Researcher: The target is Aflv_2116, a UPF0738 protein from Anoxybacillus flavithermus. What is the site like?

Modeller: It combines strands, a helical face and neighboring loops. All structures and changes in binding here are computed, with no experimental confirmation.

Researcher: The target sequence is: MKCGKIKADIMDDGGTNMKIYVHTAEKKENGWYFLCEASLQGLQAKRHMLVDSDACAFAYILEAADAFVYVIMPKEVWGAIKEALRTNEPVFLVGNDATIELEGIHEEVAYLIENIAGNANYGEEMEQAVTAFFE

The starting nanobody, numbered sequentially along its chain, is: EVKLVESGGGLVQPGGSLRLSCAASGFTFSGYTMGWYRQTPGKQRDLVADIWPSGTINYGDSVKGRFTISRDNTKNTVYLQMNSLKPEDTAVYYCAASSLDINGPPYWGQGTQVTVSS

A model of the two together, with the target as the first chain:
Amino acid sequence: MKCGKIKADIMDDGGTNMKIYVHTAEKKENGWYFLCEASLQGLQAKRHMLVDSDACAFAYILEAADAFVYVIMPKEVWGAIKEALRTNEPVFLVGNDATIELEGIHEEVAYLIENIAGNANYGEEMEQAVTAFFE
Amino acid sequence: EVKLVESGGGLVQPGGSLRLSCAASGFTFSGYTMGWYRQTPGKQRDLVADIWPSGTINYGDSVKGRFTISRDNTKNTVYLQMNSLKPEDTAVYYCAASSLDINGPPYWGQGTQVTVSS
Repeated sequence: MKCGKIKADIMDDGGTNMKIYVHTAEKKENGWYFLCEASLQGLQAKRHMLVDSDACAFAYILEAADAFVYVIMPKEVWGAIKEALRTNEPVFLVGNDATIELEGIHEEVAYLIENIAGNANYGEEMEQAVTAFFE
Repeated sequence: EVKLVESGGGLVQPGGSLRLSCAASGFTFSGYTMGWYRQTPGKQRDLVADIWPSGTINYGDSVKGRFTISRDNTKNTVYLQMNSLKPEDTAVYYCAASSLDINGPPYWGQGTQVTVSS
């Protein structure tokens, strides 16, 4: 199992984890809709988030049968994340063929924001960006 | 230098208990997911339990109800309480640490042997 937990042996050697990039966030009456250009069939939300320090982004974990898929939320959508935290409205990922609620995102991203402050393990650039944007 | 040092392994009879400890240093312990994995010869390492910085806990199906993971952030230590041990629990048990950054390397201890036999 390869993810941010234990790369070498977390996976049963089922392959390289995929990344799906969110390119747009849209506010609707019932929450925020994060848009991507990927198939979401067979993927399930894991209620778990990590950081992608190289992309200066947050990563939400989806699970396929034998692999994790990372939903990358770059700085371009951090405004929507900040507002979703403030209002506690649900966030949905919209792909080519399905929509998945990103369950647990509020608790997970709030924790990441707090955990990153003063923590060199995330790299200086990521730490500074999160701290400046989210306070 | 990152170090993970396991202790508490040994030989125990079926139905017995053991408590594993893993002392960690060289990183900000409270910000890492800590876990226990086990491996038998010729097989891949299997997740036994992990505990996330948020407090979320996951168990492998074969150990639910018998094993308990916990952490003490003031001592930089993660524990695995293993009760109702069975011969199939025999394995080398590894402590593991992962940051919440997908680009960070995982860290592993050297492992401690647990043997459940009469």

What happens with Y32M and D101N in the binder?

Modeller: Y32 in CDR1 rests against target N121, while D101 in CDR3 hydrogen-bonds to target S53 and contacts Y122. Predicted binding is about the same, so the start remains the running best. In a shifted pose, M32 grazes the target, while N101 keeps the S53 bonds and adds one to N121's backbone. The charge at 101 may be dispensable.

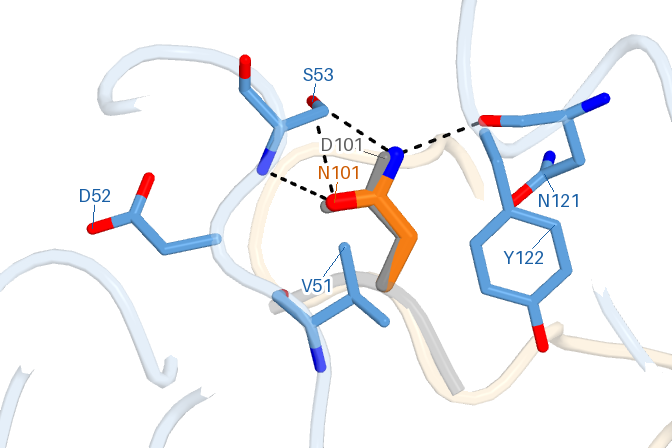
D101N near target S53, N121 and Y122, with the old side chain gray, the new one orange and target residues blue. Throughout, dashed lines are the polar contacts of just the one model drawn; the discussion ignores those that don't recur across predictions.

Researcher: And D101S alone?

Modeller: The aspartate bonds to both the backbone and side chain of target S53. Serine is predicted to bind worse and is dropped. No reliable pose emerges, but serine may be too short to make both bonds.

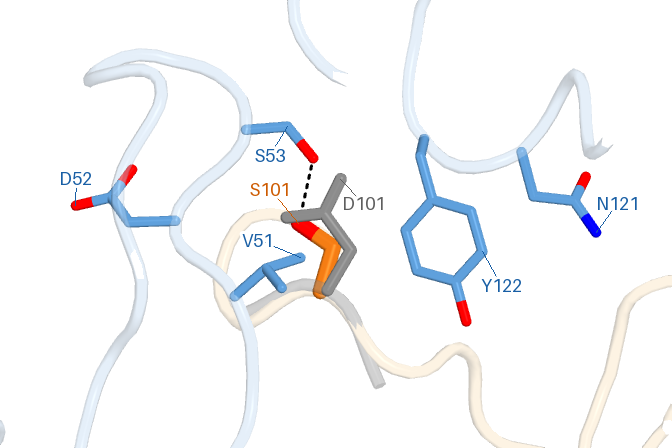
D101S with target D52, S53 and Y122.

Researcher: What about D50Y with I102N?

Modeller: Binder D50 brushes target K5. I102 nestles against target L50, D52 and Y70 and pairs backbones with V51. Predicted binding is far weaker, and neither mutation stays. The pose is uncertain; a polar amide may suit I102's largely hydrophobic surroundings poorly, though D50Y could also contribute.

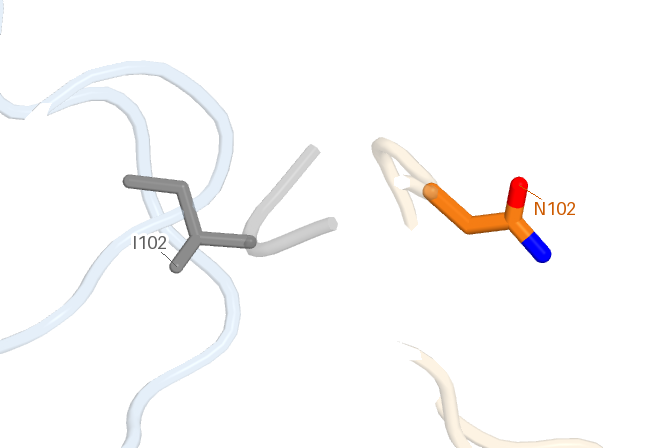
I102N, with the old binder overlaid on the new pose and no target residue near enough to draw.

Researcher: S54L and D101R?

Modeller: S54 in CDR2 lightly touches target E108 and Y111, and D101 holds target S53. The pair is predicted to destabilize the complex greatly and is discarded. Without a dependable pose, I can only suggest that arginine is too long for aspartate's place; leucine's share is unknown.

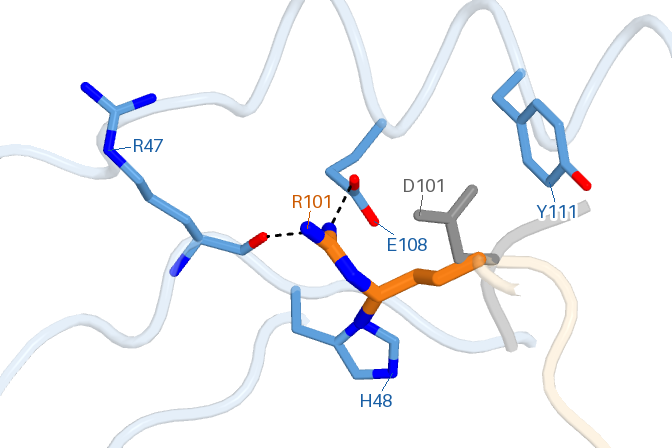
D101R, with the old binder overlaid on the new pose, near target R47, H48, E108 and Y111.

Researcher: What does P106L do?

Modeller: This CDR3 proline lies against target K7. Leucine is predicted to bind better, making this variant the running best. L106 has no stable contact, but the pose shifts: binder W52 reaches target L50, T56 meets target H48, and S54 hydrogen-bonds to target E108. Removing proline's backbone constraint may let the binder settle better.

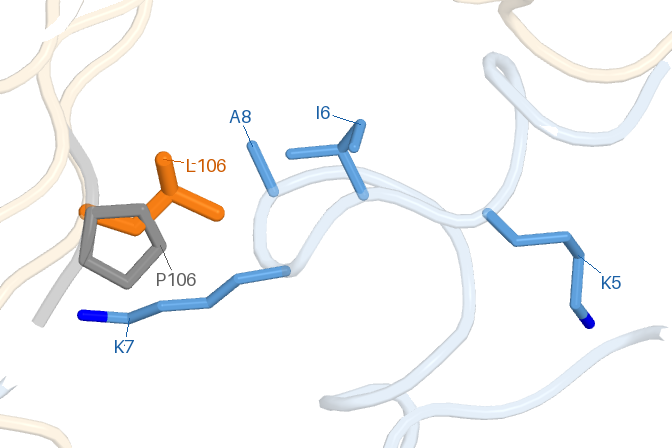
P106L beside target K5, I6, K7 and A8.

Researcher: On that background, T56N and N103Y?

Modeller: T56 leans on target H48, while N103 hydrogen-bonds to target D52 and S53 and touches D54. The combination is predicted to be very damaging and is left behind. Its new contacts cannot be placed reliably, and neither mutation can be blamed individually.

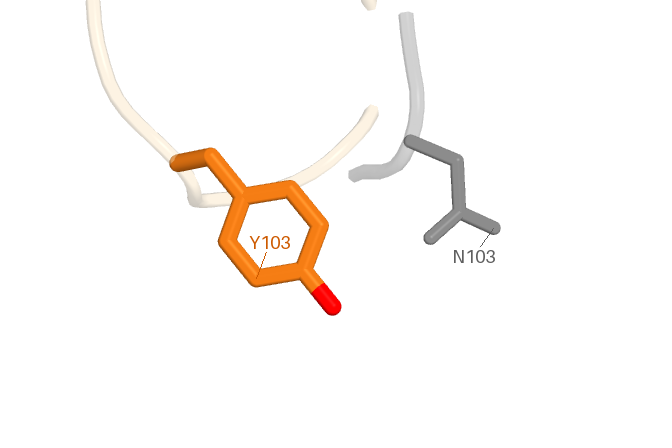
N103Y, with the old binder superimposed on the new pose and no target residue within drawing range.

Researcher: How about W52Y with D101S?

Modeller: W52 covers target H48, L50 and I61, and D101 engages target S53 and Y122. This variant is predicted to bind far worse, so the running best stands. There is no trustworthy pose. D101S is already unfavorable alone, and a smaller ring at 52 may add to the cost.

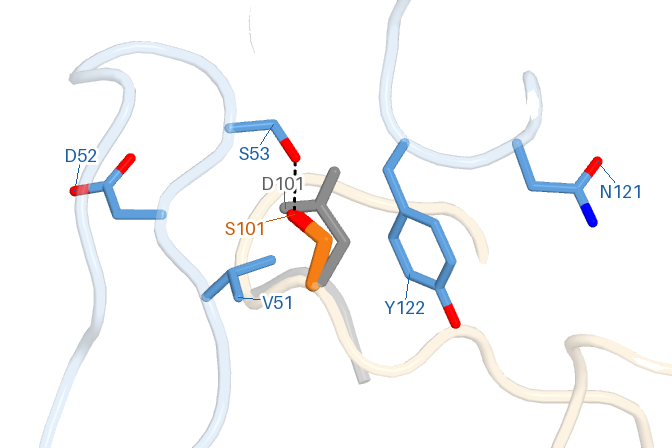
D101S alongside target V51, S53 and Y122.

Researcher: And G31D?

Modeller: This CDR1 glycine skims target Y111, N115 and Y122. Predicted binding hardly changes, and glycine stays. Aspartate hydrogen-bonds to target N115 and N119 in a shifted pose, but those bonds may only repay the cost of shedding water.

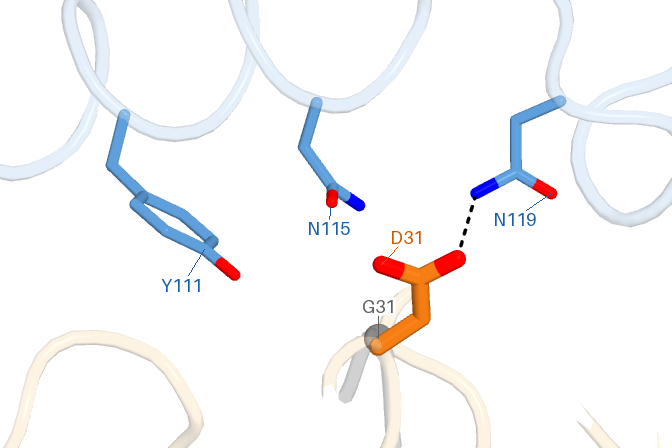
G31D near target Y111, N115 and N119.

Researcher: What about T33I and N58D?

Modeller: T33 has no consistent partner, and N58 hydrogen-bonds to target H48. The pair is computed to be favorable and joins the running best. As the pose shifts, I33 grazes target L50, D58 keeps the H48 bond, and binder S54 loses its bond to target E108. A carboxylate may suit the histidine better, though its effect is not isolated.

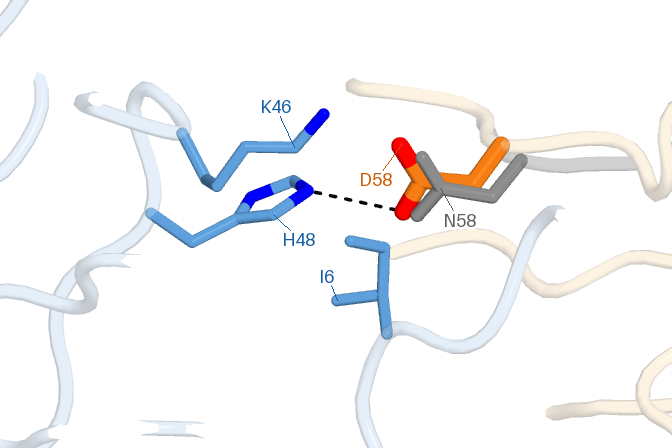
N58D with target I6, K46 and H48.

Researcher: W52I together with P53F?

Modeller: In CDR2, W52 contacts target H48 and L50, and P53 contacts target Y111. The mutations are predicted to be tolerated without gain and are not kept. The binder moves, putting I52 against target K5 and H48 and F53 against Y111. New bonds from binder S30 to target N115 may offset the loss of D58's bond to H48.

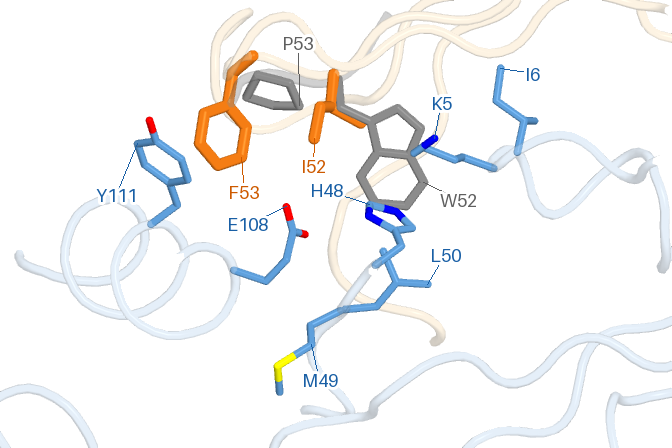
W52I and P53F among target K5, H48, L50 and Y111.

Researcher: What if I33T and L106P restore those starting residues?

Modeller: I33 only brushes target L50, and L106 has no lasting contact. Predicted binding is weaker, so both reversions are dropped. Neither restored residue finds a steady partner, and in the altered pose binder P53 leaves target Y111 and L100 leaves target Y122. The effect seems indirect, perhaps through loop shape.

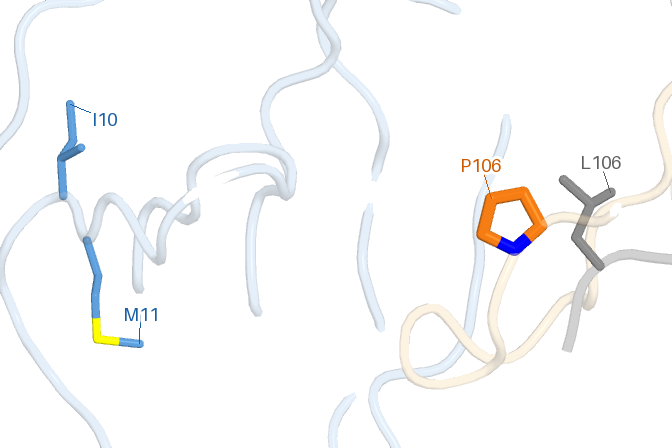
L106P near target I10 and M11.

Researcher: How do G31T and S98K fare?

Modeller: G31 grazes target Y122, while S98 in CDR3 hydrogen-bonds to target K7. Together the mutations are predicted to stabilize the complex, and this variant becomes the running best. T31 lightly touches target N115, N119, N121 and Y122, and K98 lies against target M11. The pose shifts, bringing binder I33 onto target I10 and framework Y37 into a hydrogen bond with target D9. Better engagement of that target loop may explain the pair's gain.

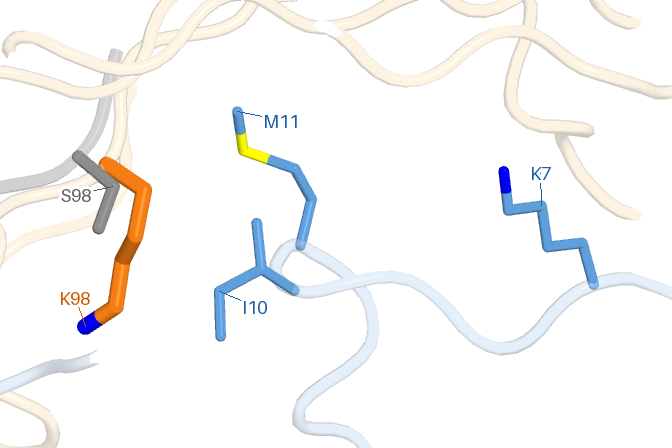
S98K beside target K7, I10 and M11.

Researcher: And I33T by itself now?

Modeller: I33 sits against target I10. Predicted binding is essentially unchanged, and isoleucine remains. Threonine makes the same contact, so either branched side chain seems adequate. That points toward N58D and L106P as the drivers in the earlier pairs, although the background differs.

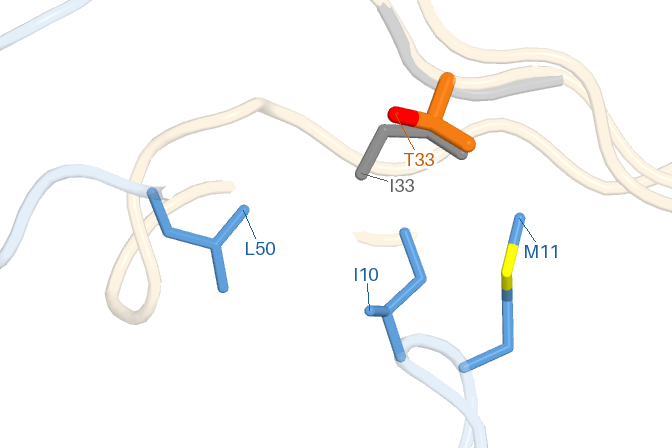
I33T with target I10, M11 and L50.

Researcher: What about S54T?

Modeller: In the running best, S54 again hydrogen-bonds to target E108. The mutation is computed to be neutral and is not adopted. Threonine keeps that bond, presumably through the hydroxyl both residues share, and touches target Y111 without evident benefit.

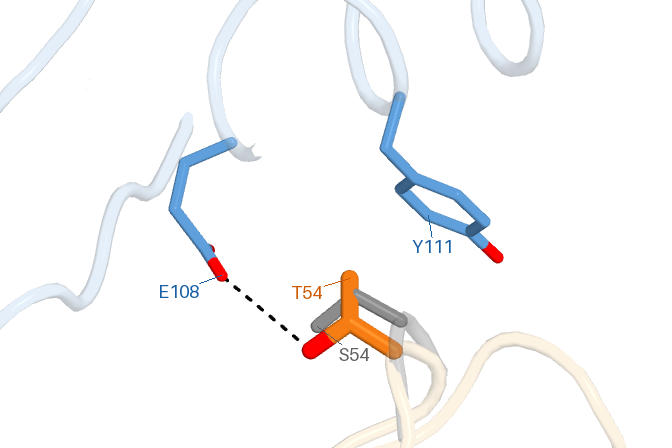
S54T next to target E108 and Y111.

Researcher: N103Y with L106I?

Modeller: N103 bonds to target D52 and S53, and L106 now rests on target M11. The variant is predicted to bind about equally well, leaving the running best unchanged. Y103 lies against target G15, D52 and D54 and hydrogen-bonds to K19, perhaps replacing what asparagine provides, while I106 keeps the M11 contact. Tyrosine can therefore fit, so its earlier setback may reflect T56N or the different background.

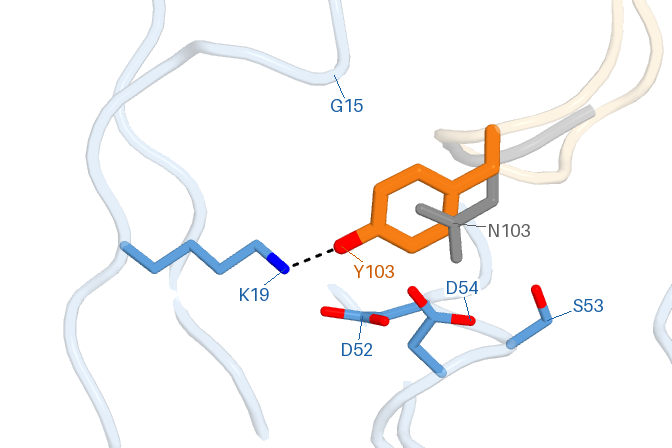
N103Y among target G15, K19, D52 and D54.

Researcher: And L100P with L106P?

Modeller: L100 contacts target L112 and Y122 and pairs backbones with V51; L106 touches target M11. The pair is computed to be unfavorable and is rejected. P100 keeps the backbone bond and Y122 but loses L112, while P106 meets target D13 instead of M11. Binder I33 and Y37 also lose target I10 and D9, respectively. Reduced hydrophobic contact and a constrained CDR3 may both contribute.

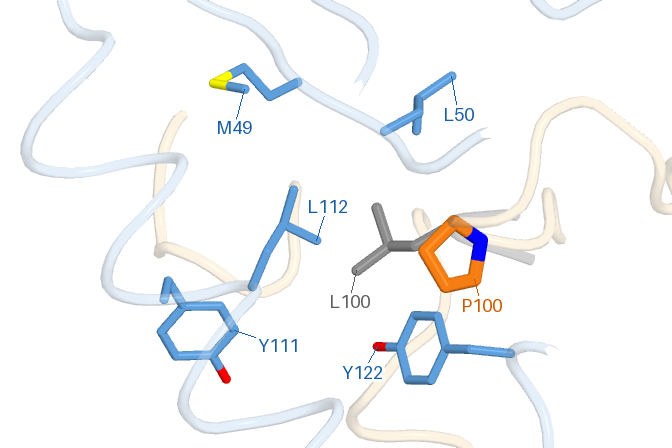
L100P near target L50, Y111, L112 and Y122.

Researcher: Which design is best overall?

Modeller: The one carrying G31T, T33I, N58D, S98K and P106L. It is predicted to bind far better than the start, with a confidently modelled interface.

Its sequence is: EVKLVESGGGLVQPGGSLRLSCAASGFTFSTYIMGWYRQTPGKQRDLVADIWPSGTIDYGDSVKGRFTISRDNTKNTVYLQMNSLKPEDTAVYYCAAKSLDINGPLYWGQGTQVTVSS

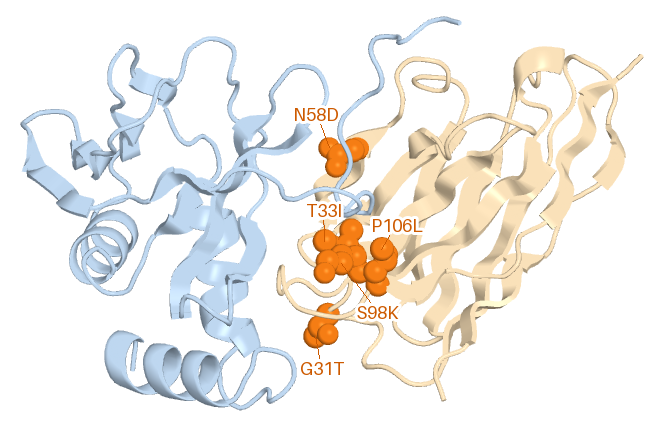
The final complex, with the target pale blue, the binder pale orange and side chains that differ from the start as orange spheres.

Researcher: What does this target want from a binder?

Modeller: The predictions favor a CDR3 that pairs backbones with target V51, placing hydrophobic L100 against target L112 and Y122 and I102 against target L50 and Y70. Between them, aspartate or apparently asparagine at 101 bonds to target S53. Position 103 can hold asparagine or, in one setting, tyrosine.

In CDR2, they favor a hydrophobic residue at 52 over target H48, a small hydroxyl side chain at 54 for target E108, and probably aspartate at 58 for H48. The target loop from D9 to M11 is met by binder Y37, a branched residue at 33, K98, and leucine or isoleucine at 106.

They argue against serine at 101 and proline at 106. Arginine at 101, asparagine at 102 and proline at 100 also look risky, though each appears only alongside another mutation. Extra hydrogen bonds alone, as with G31D, need not strengthen predicted binding.